User: The target is S-adenosylmethionine decarboxylase proenzyme from an unclassified Candidatus Stahlbacteria, possibly just one domain of it: MKLEKILGNHTIVEFYGCLPSIISDSKKVEEAFLEAARLSHARIIDSNFHYFKPYGVSGVVIIAESHFSVHTWPEYNYAAIDFFSCSDVIDVDSALNYLKSVFLPQDVKITHLVRGIVKT

The starting binder is this nanobody: EVQLVESGGGLVQPGGSLRLSCAASGFTSSIDIMAWFRQAPGKEREFVAESLRDGRTFYGASVVGRFTMSRDDSKNTVYLQMNSLRAEDTAVYYCAAIRIRPLLAQTAYWGQGTLVTVSS

A model of the two together, with the target as the first chain:
């Protein structure tokens, strides 16, 4: 019988060539991540987004299934994005496709990690 | 039919100047962002400049201080004044028009590009 459990999946995303006007706007970034979470079928618990003068936004959406997070470097046209979820019902692809349509990255890199391998 | 037509590319010596134009037609609603991107052979497309409807402009780090974007709303045309050109500025330059749609996918329209060659 299976003796190990996987607690979560982490999708790490690099966006290059983003529009600086969008990824420097804390309100737009927040709205985009809240909508991405809704499209993924996540249950949103809370969110917090902060503008770092003179550039950049950092933020998190807490979901029942864990969290989505972002940090932007508008001066490099770059956003670092994380989707961490403990549930396979979270549609990460829909969230990612929506964020692509908002931030208009010219290049995207994706790394998938399995997290929380534990014995039961 | 929505069209973006770039013009003004050509061969220029280092230190020289060129002015690119992008004429927009066929839009049934307003365009929120006009932008320039460029792609050098073997490289990913790079953000160059954008101009928002409210007059704000943003520039990529590699061109700030040398390139200036401007608009002529009476002609539905944007310009990219490129000064102090370097060999590294050699690329195909693309015009883009972005319509911002709240809570929906952004719509981006692309021109066919105009070639700029900076060579001694």
């Amino acid at each position: 019988m299976k003796l190990e459990k996987i607690l979560g999946n982490h999708t790490i995303v690099e966006f290059y060539g983003c529009l600086p006007s969008i990824i420097s706007d804390s309100k737009k970034v927040e709205e985009a991540f809240l909508e991405a979470a809704r499209l993924s079928h996540a249950r949103i618990i809370d969110s917090n987004f902060h503008y770092f003068k003179p550039y950049g936004v950092s933020g998190v959406v807490i979901i029942a299934e864990s969290h989505f997070s972002v940090h932007t470097w508008p001066e490099y046209n770059y956003a670092a994005i994380d989707f961490f979820s403990c549930s396979d019902v979270i549609d990460v692809d829909s969230a990612l496709n929506y964020l692509k349509s908002v931030f208009l990255p010219q290049d995207v890199k994706i790394t998938h990690l399995v997290r929380g391998i534990v014995k039961t | 039919e929505v069209q973006l037509v770039e013009s003004g590319g050509g061969l220029v010596q280092p230190g020289g100047s060129l002015r690119l134009s992008c004429a927009a037609s066929g839009f049934t609603s307003s365009i929120d962002i006009m932008a320039w991107f460029r792609q050098a052979p073997g490289k990913e497309r790079e953000f160059v400049a954008e101009s928002l409807r409210d007059g704000r402009t943003f520039y990529g780090a590699s061109v700030v201080g040398r390139f200036t974007m401007s608009r002529d709303d009476s002609k539905n045309t944007v310009y990219l004044q490129m000064n102090s050109l370097r060999a590294e500025d050699t690329a195909v330059y693309y015009c883009a028009a972005i319509r911002i749609r709240p809570l929906l996918a952004q719509t981006a329209y692309w021109g066919q590009g105009t070639l700029v060659t900076v060579s001694s």

Where do they meet?

Advisor: The target site includes Leu19 and Leu104 in loops, Pro20 to Ile22 and Lys28 in helices, and a helical stretch from Tyr98 to Val102. Numbering runs sequentially along each chain, without an antibody scheme. All structures and binding effects here are predictions, not experimental findings.

User: The binder's Ile98, in CDR3, rests against the target's Leu19 and Leu104. What is the expected effect of tryptophan in place of Ile98?

Advisor: It is expected to diminish binding greatly. No reliable pose emerges, probably because the indole is too bulky to fit beside those leucines.

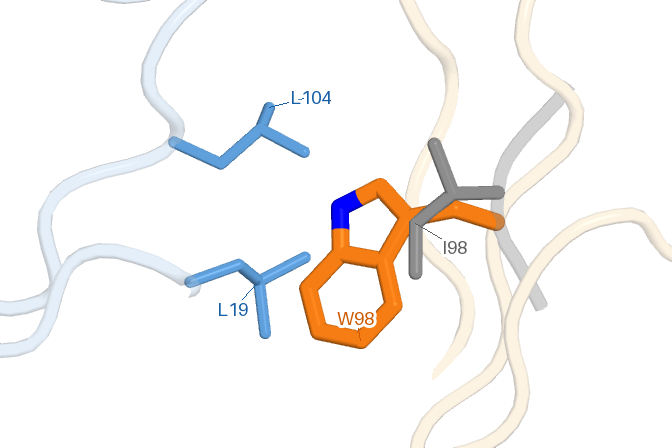
Tryptophan in place of Ile98 near target Leu19 and Leu104, with the old side chain gray, the new orange and target residues blue. Throughout, dashed lines are the polar contacts of just the one model drawn; a bond that most other predictions lack is treated as absent in the text.

User: Ile33, in CDR1, grazes the target's Leu19, Ser21 and Ile22. Is valine in its place better or worse?

Advisor: Worse, as predicted. The binder's Gln106 gains contact with the target's Leu104, but valine keeps no lasting contact, perhaps being too short.

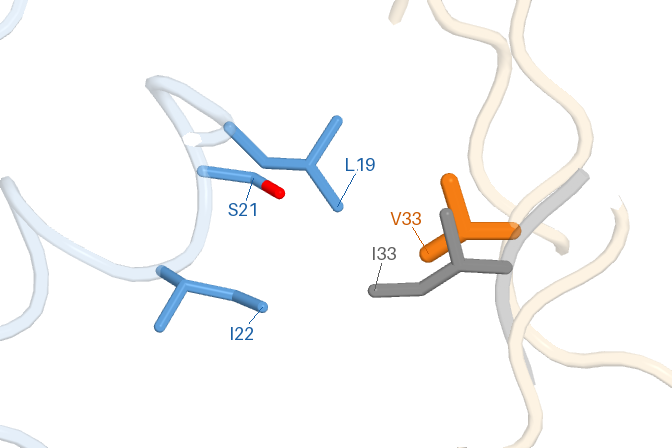
Valine in place of Ile33, with target Leu19, Ser21 and Ile22.

User: Phe58, in CDR2, lies against the target's Pro20 and Ser21. Is the effect of histidine there positive, negative or null?

Advisor: Positive for predicted affinity, and this design becomes the current lead. Histidine keeps Pro20 but not Ser21, while the binder's Ile100 reaches the target's Ile22. A smaller, more polar ring may suit this spot.

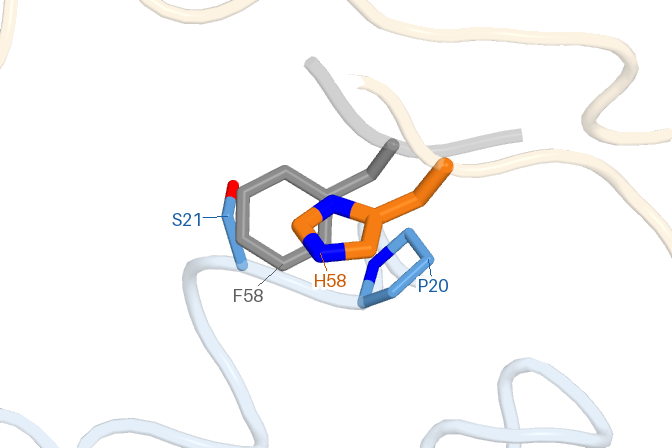
Histidine in place of Phe58, with target Pro20 and Ser21.

User: The binder's Arg101, in CDR3, only brushes the target's Lys28. Does lysine in its place compromise binding?

Advisor: No, predicted binding is intact, and the lead stands. Lysine keeps the same charge and faint contact.

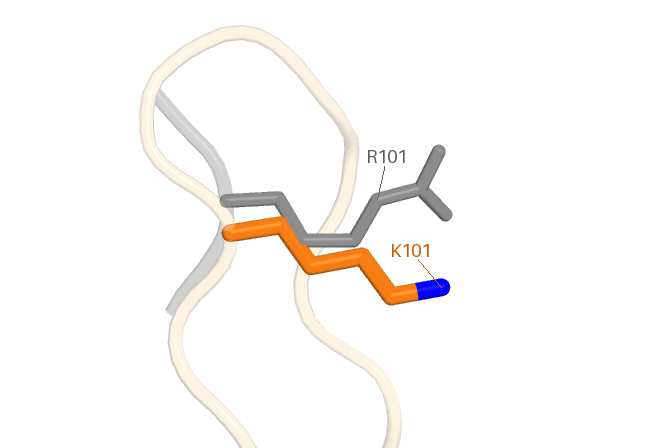
Lysine in place of Arg101, with no target residue near enough to draw.

User: Leu52, in CDR2, sits against the target's Ser21. What should threonine in its place do?

Advisor: It is expected to diminish binding. Threonine hardly reaches Ser21, suggesting that leucine's length matters.

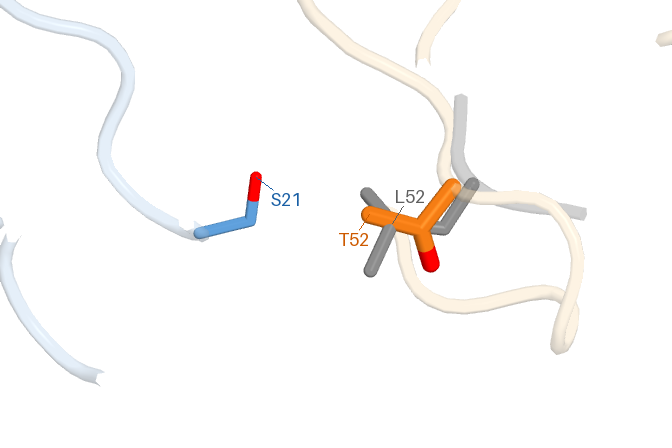
Threonine in place of Leu52, with target Ser21.

User: Glu50, in CDR2, touches the target's Pro20 and Ser21, hydrogen-bonding to Ser21's side chain and backbone. Is serine in its place better or worse?

Advisor: Far worse in the prediction, with no dependable pose. Serine is probably too short to replace the carboxylate's hydrogen bonds.

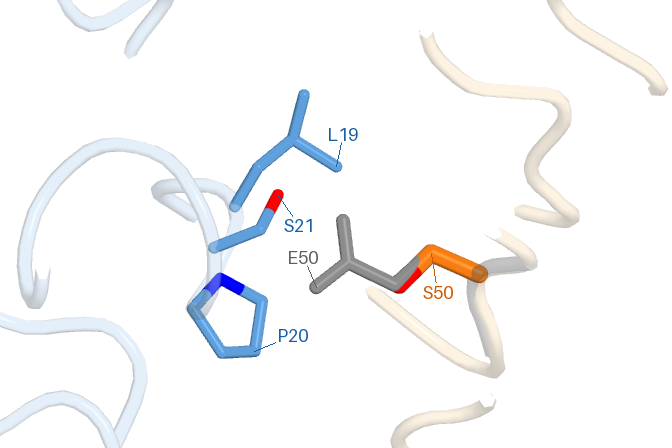
Serine in place of Glu50, overlaid on the earlier pose, with target Leu19, Pro20 and Ser21.

User: The binder's Leu103, in CDR3, skims the target's Lys28, Glu31 and Tyr98. Is tyrosine there positive, negative or null?

Advisor: Essentially null for predicted affinity, so it is not kept. The ring settles against Glu31 to no evident benefit.

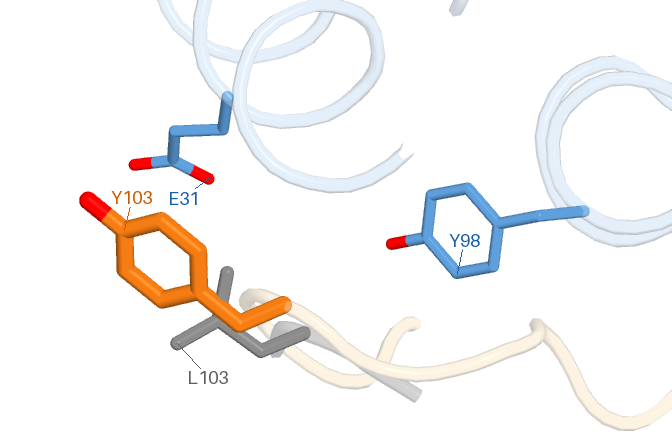
Tyrosine in place of Leu103, with target Glu31 and Tyr98.

User: Does threonine in place of Glu50, the hydrogen-bond partner of the target's Ser21, compromise binding?

Advisor: Yes, predicted binding is severely compromised, and the pose is uncertain. Another short hydroxyl side chain apparently cannot stand in for glutamate.

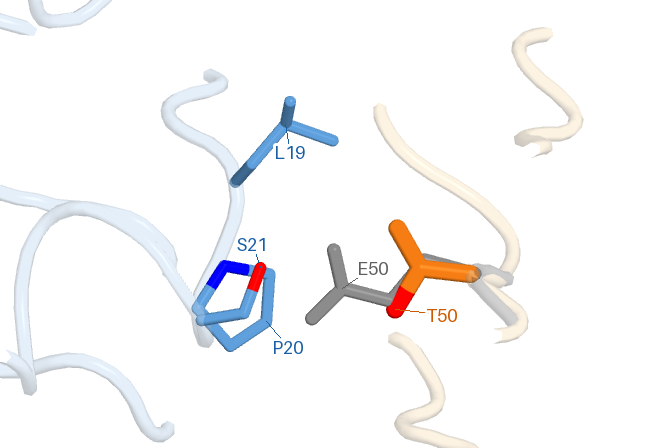
Threonine in place of Glu50, overlaid on the earlier pose, with target Leu19, Pro20 and Ser21.

User: What about isoleucine in place of the binder's lightly engaged Leu103?

Advisor: It is expected to have little effect, and leucine stays. A backbone hydrogen bond to the target's Tyr98 appears, but this position seems tolerant of different large side chains.

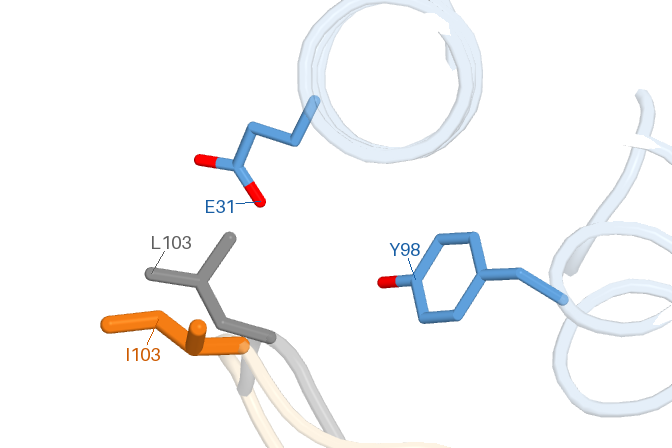
Isoleucine in place of Leu103, with target Glu31 and Tyr98.

User: Is alanine in place of Leu52, which covers the target's Ser21, better or worse than the current lead?

Advisor: Far worse, by prediction. Alanine holds no stable contact. The binder's His58 picks up Ser21, but its Gln106 loses a backbone hydrogen bond to the target's Ser101, so trimming here may loosen the wider interface.

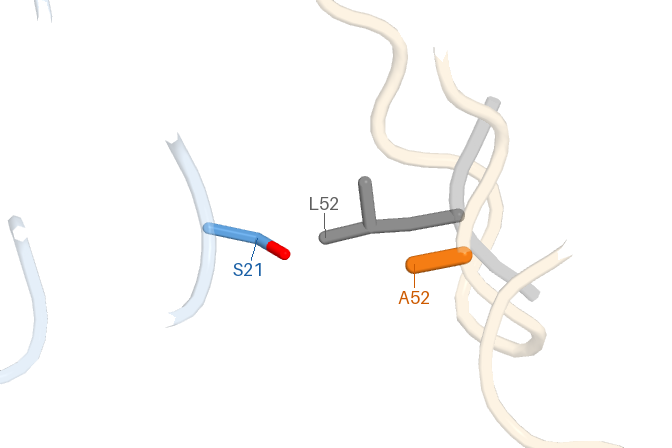
Alanine in place of Leu52, with target Ser21.

User: Is isoleucine in place of Glu50, beside the target's Pro20 and Ser21, positive, negative or null?

Advisor: Strongly negative for modelled affinity, with no trustworthy pose. Isoleucine's side chain cannot hydrogen-bond, so bulk alone seems insufficient.

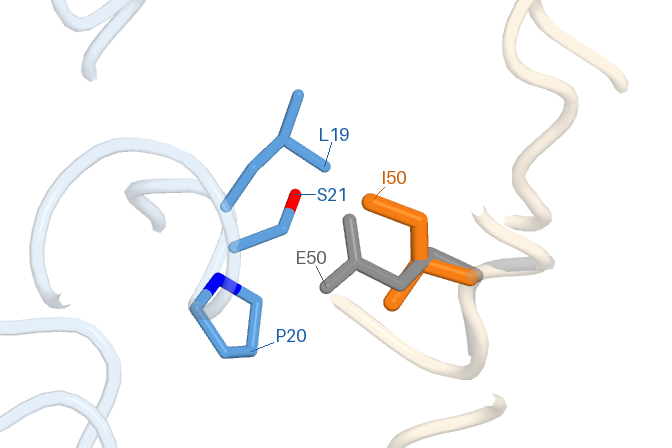
Isoleucine in place of Glu50, overlaid on the earlier pose, with target Leu19, Pro20 and Ser21.

User: Does proline in place of the binder's Ile98, which meets the target's Leu19 and Leu104, compromise binding?

Advisor: Yes, predicted binding suffers. Proline touches both leucines and the target's Val102, but the pose moves. New contacts include a salt bridge from the binder's Asp32 to the target's Lys28, while framework residues Phe37, Glu44 and Phe47 lose the target's Gln106, Asp107 and Asn77, respectively. Proline's rigid backbone may be reshaping CDR3.

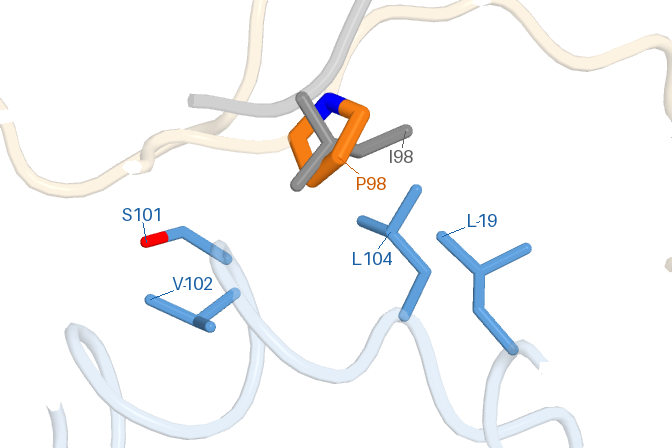
Proline in place of Ile98, the old binder overlaid on the new pose, with target Leu19, Ser101, Val102 and Leu104.

User: The binder's Gln106, in CDR3, touches the target's Val102 and Leu104 and shares a backbone hydrogen bond with Ser101. What should alanine in its place do?

Advisor: It is expected to enhance binding greatly, making this the current lead. Alanine retains the hydrogen bond and the Leu104 contact. The binder's His58 gains the target's Ser21, its Leu103 backbone bonds to the target's Tyr98, and its own Leu104 meets the target's Lys28, though Ile100 leaves Ile22. The smaller side chain probably lets CDR3 seat more snugly.

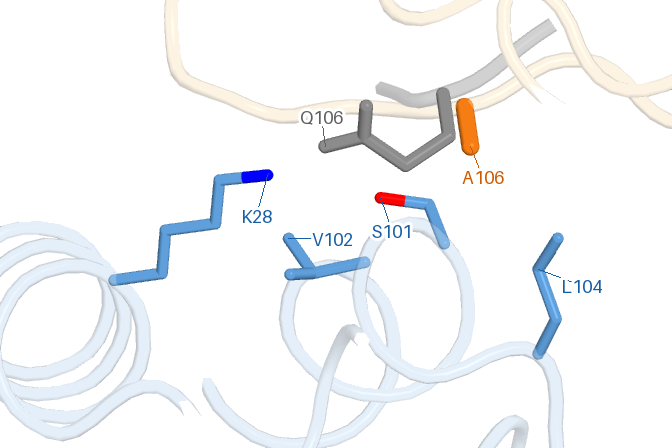
Alanine in place of Gln106, with target Lys28, Ser101, Val102 and Leu104.

User: The binder's Ala105, in CDR3, grazes the target's Ser101 and Val102. Is serine in its place better or worse?

Advisor: Neither; predicted binding looks about equal, and the lead is unchanged. Serine makes the same light contacts.

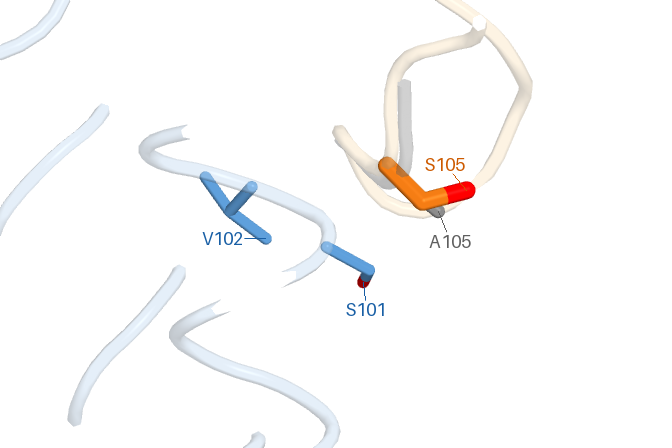
Serine in place of Ala105, with target Ser101 and Val102.

User: Is valine in place of the binder's Ile98, against the target's Leu19 and Leu104, positive, negative or null?

Advisor: About null for predicted affinity, so isoleucine remains. Valine keeps Leu104 and gives up Leu19, which the binder's Ile33 takes over, possibly compensating.

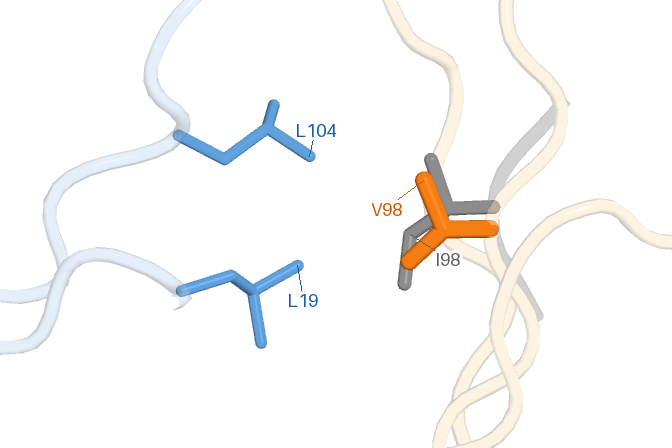
Valine in place of Ile98, with target Leu19 and Leu104.

User: In the current lead, Glu50 touches the target's Leu19 and Ser21, still hydrogen-bonding to the latter. Does isoleucine there compromise binding?

Advisor: Yes, predicted binding drops sharply, without a credible pose. Even this stronger design seems to depend on those hydrogen bonds.

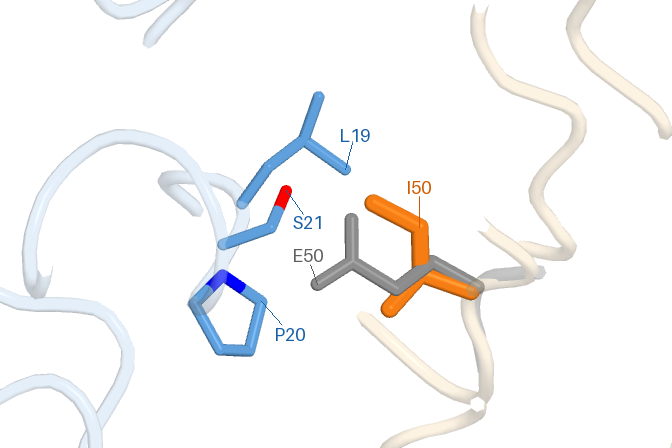
Isoleucine in place of Glu50, overlaid on the earlier pose, with target Leu19, Pro20 and Ser21.

User: Ile33 now rests against the target's Ile22. What is the expected effect of valine in its place?

Advisor: It is expected to diminish binding greatly, and no convincing pose results. The penalty exceeds the earlier one, perhaps because isoleucine's extra carbon now supports a firmer contact.

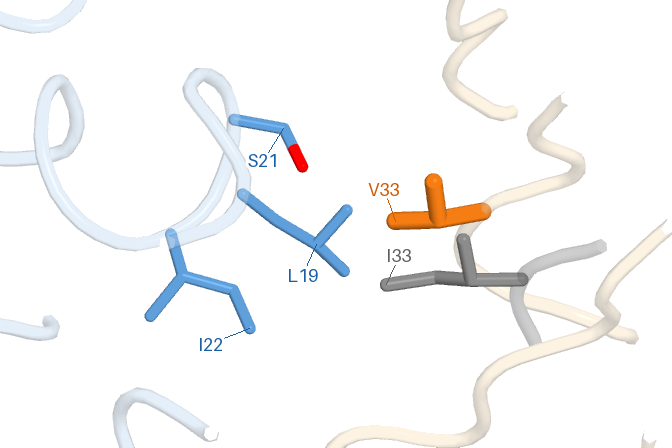
Valine in place of Ile33, with target Leu19, Ser21 and Ile22.

User: Is isoleucine in place of Ala105, which brushes the target's Ser101 and Val102, better or worse?

Advisor: Better, as predicted, and it becomes the current lead. Isoleucine only skims the target's Tyr98 and Ser101, so contacts do not explain the gain.

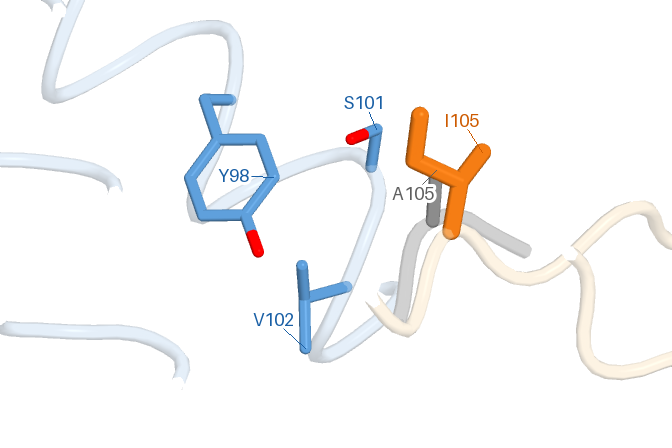
Isoleucine in place of Ala105, with target Tyr98, Ser101 and Val102.

User: Is tyrosine in place of Leu52, against the target's Ser21, positive, negative or null?

Advisor: Negative for predicted affinity. Tyrosine keeps Ser21, and the binder's Glu50 regains the target's Pro20, so lost contact is not the explanation. Since smaller residues also fare worse, leucine's shape may fit best.

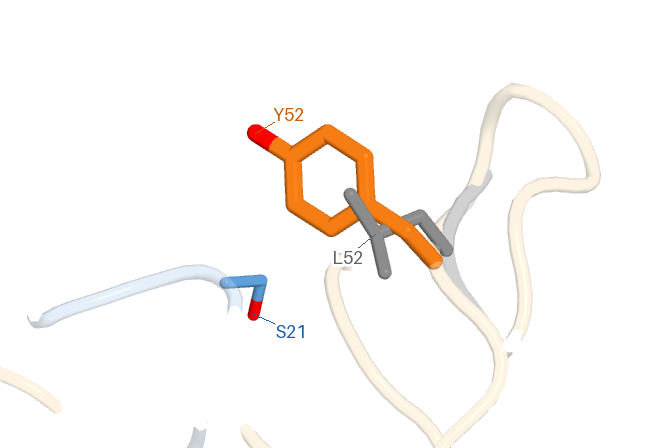
Tyrosine in place of Leu52, with target Ser21.

User: Which design is best overall?

Advisor: The one with histidine in place of Phe58, isoleucine in place of Ala105 and alanine in place of Gln106. It has a confidently modelled interface and is predicted to bind far better than the start: EVQLVESGGGLVQPGGSLRLSCAASGFTSSIDIMAWFRQAPGKEREFVAESLRDGRTHYGASVVGRFTMSRDDSKNTVYLQMNSLRAEDTAVYYCAAIRIRPLLIATAYWGQGTLVTVSS

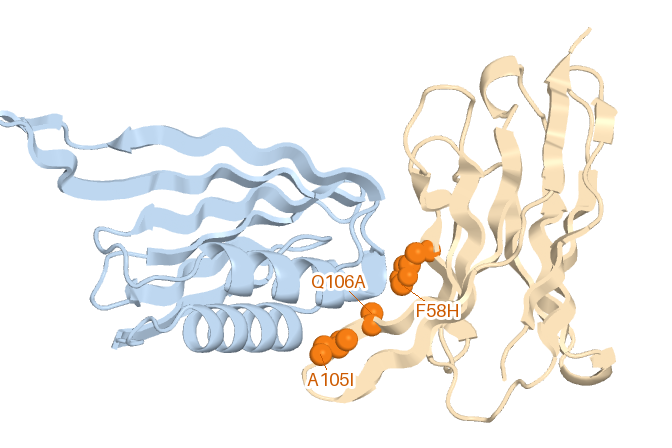
The final complex, target pale blue and binder pale orange, with side chains that differ from the start as orange spheres.

User: What does this target want from a binder?

Advisor: Around the target's Pro20 and Ser21, the predictions favor glutamate at binder position 50 for hydrogen bonding, leucine at 52 and histidine at 58. They favor isoleucine at 33 against the target's Ile22, and isoleucine or valine at 98 beside its Leu19 and Leu104.

Further along CDR3, they favor isoleucine at 105 and a small alanine at 106, whose backbone bonds to the target's Ser101. Binder positions 101 and 103 tolerate the substitutions tried. The binder's Leu104 and framework residues Phe37, Glu44, Arg45 and Phe47 also make contact, but remain untested.

The predictions argue against replacing Glu50 with short or nonpolar residues, shortening Ile33, shrinking Leu52 or swapping it for tyrosine, and putting tryptophan or proline at binder position 98.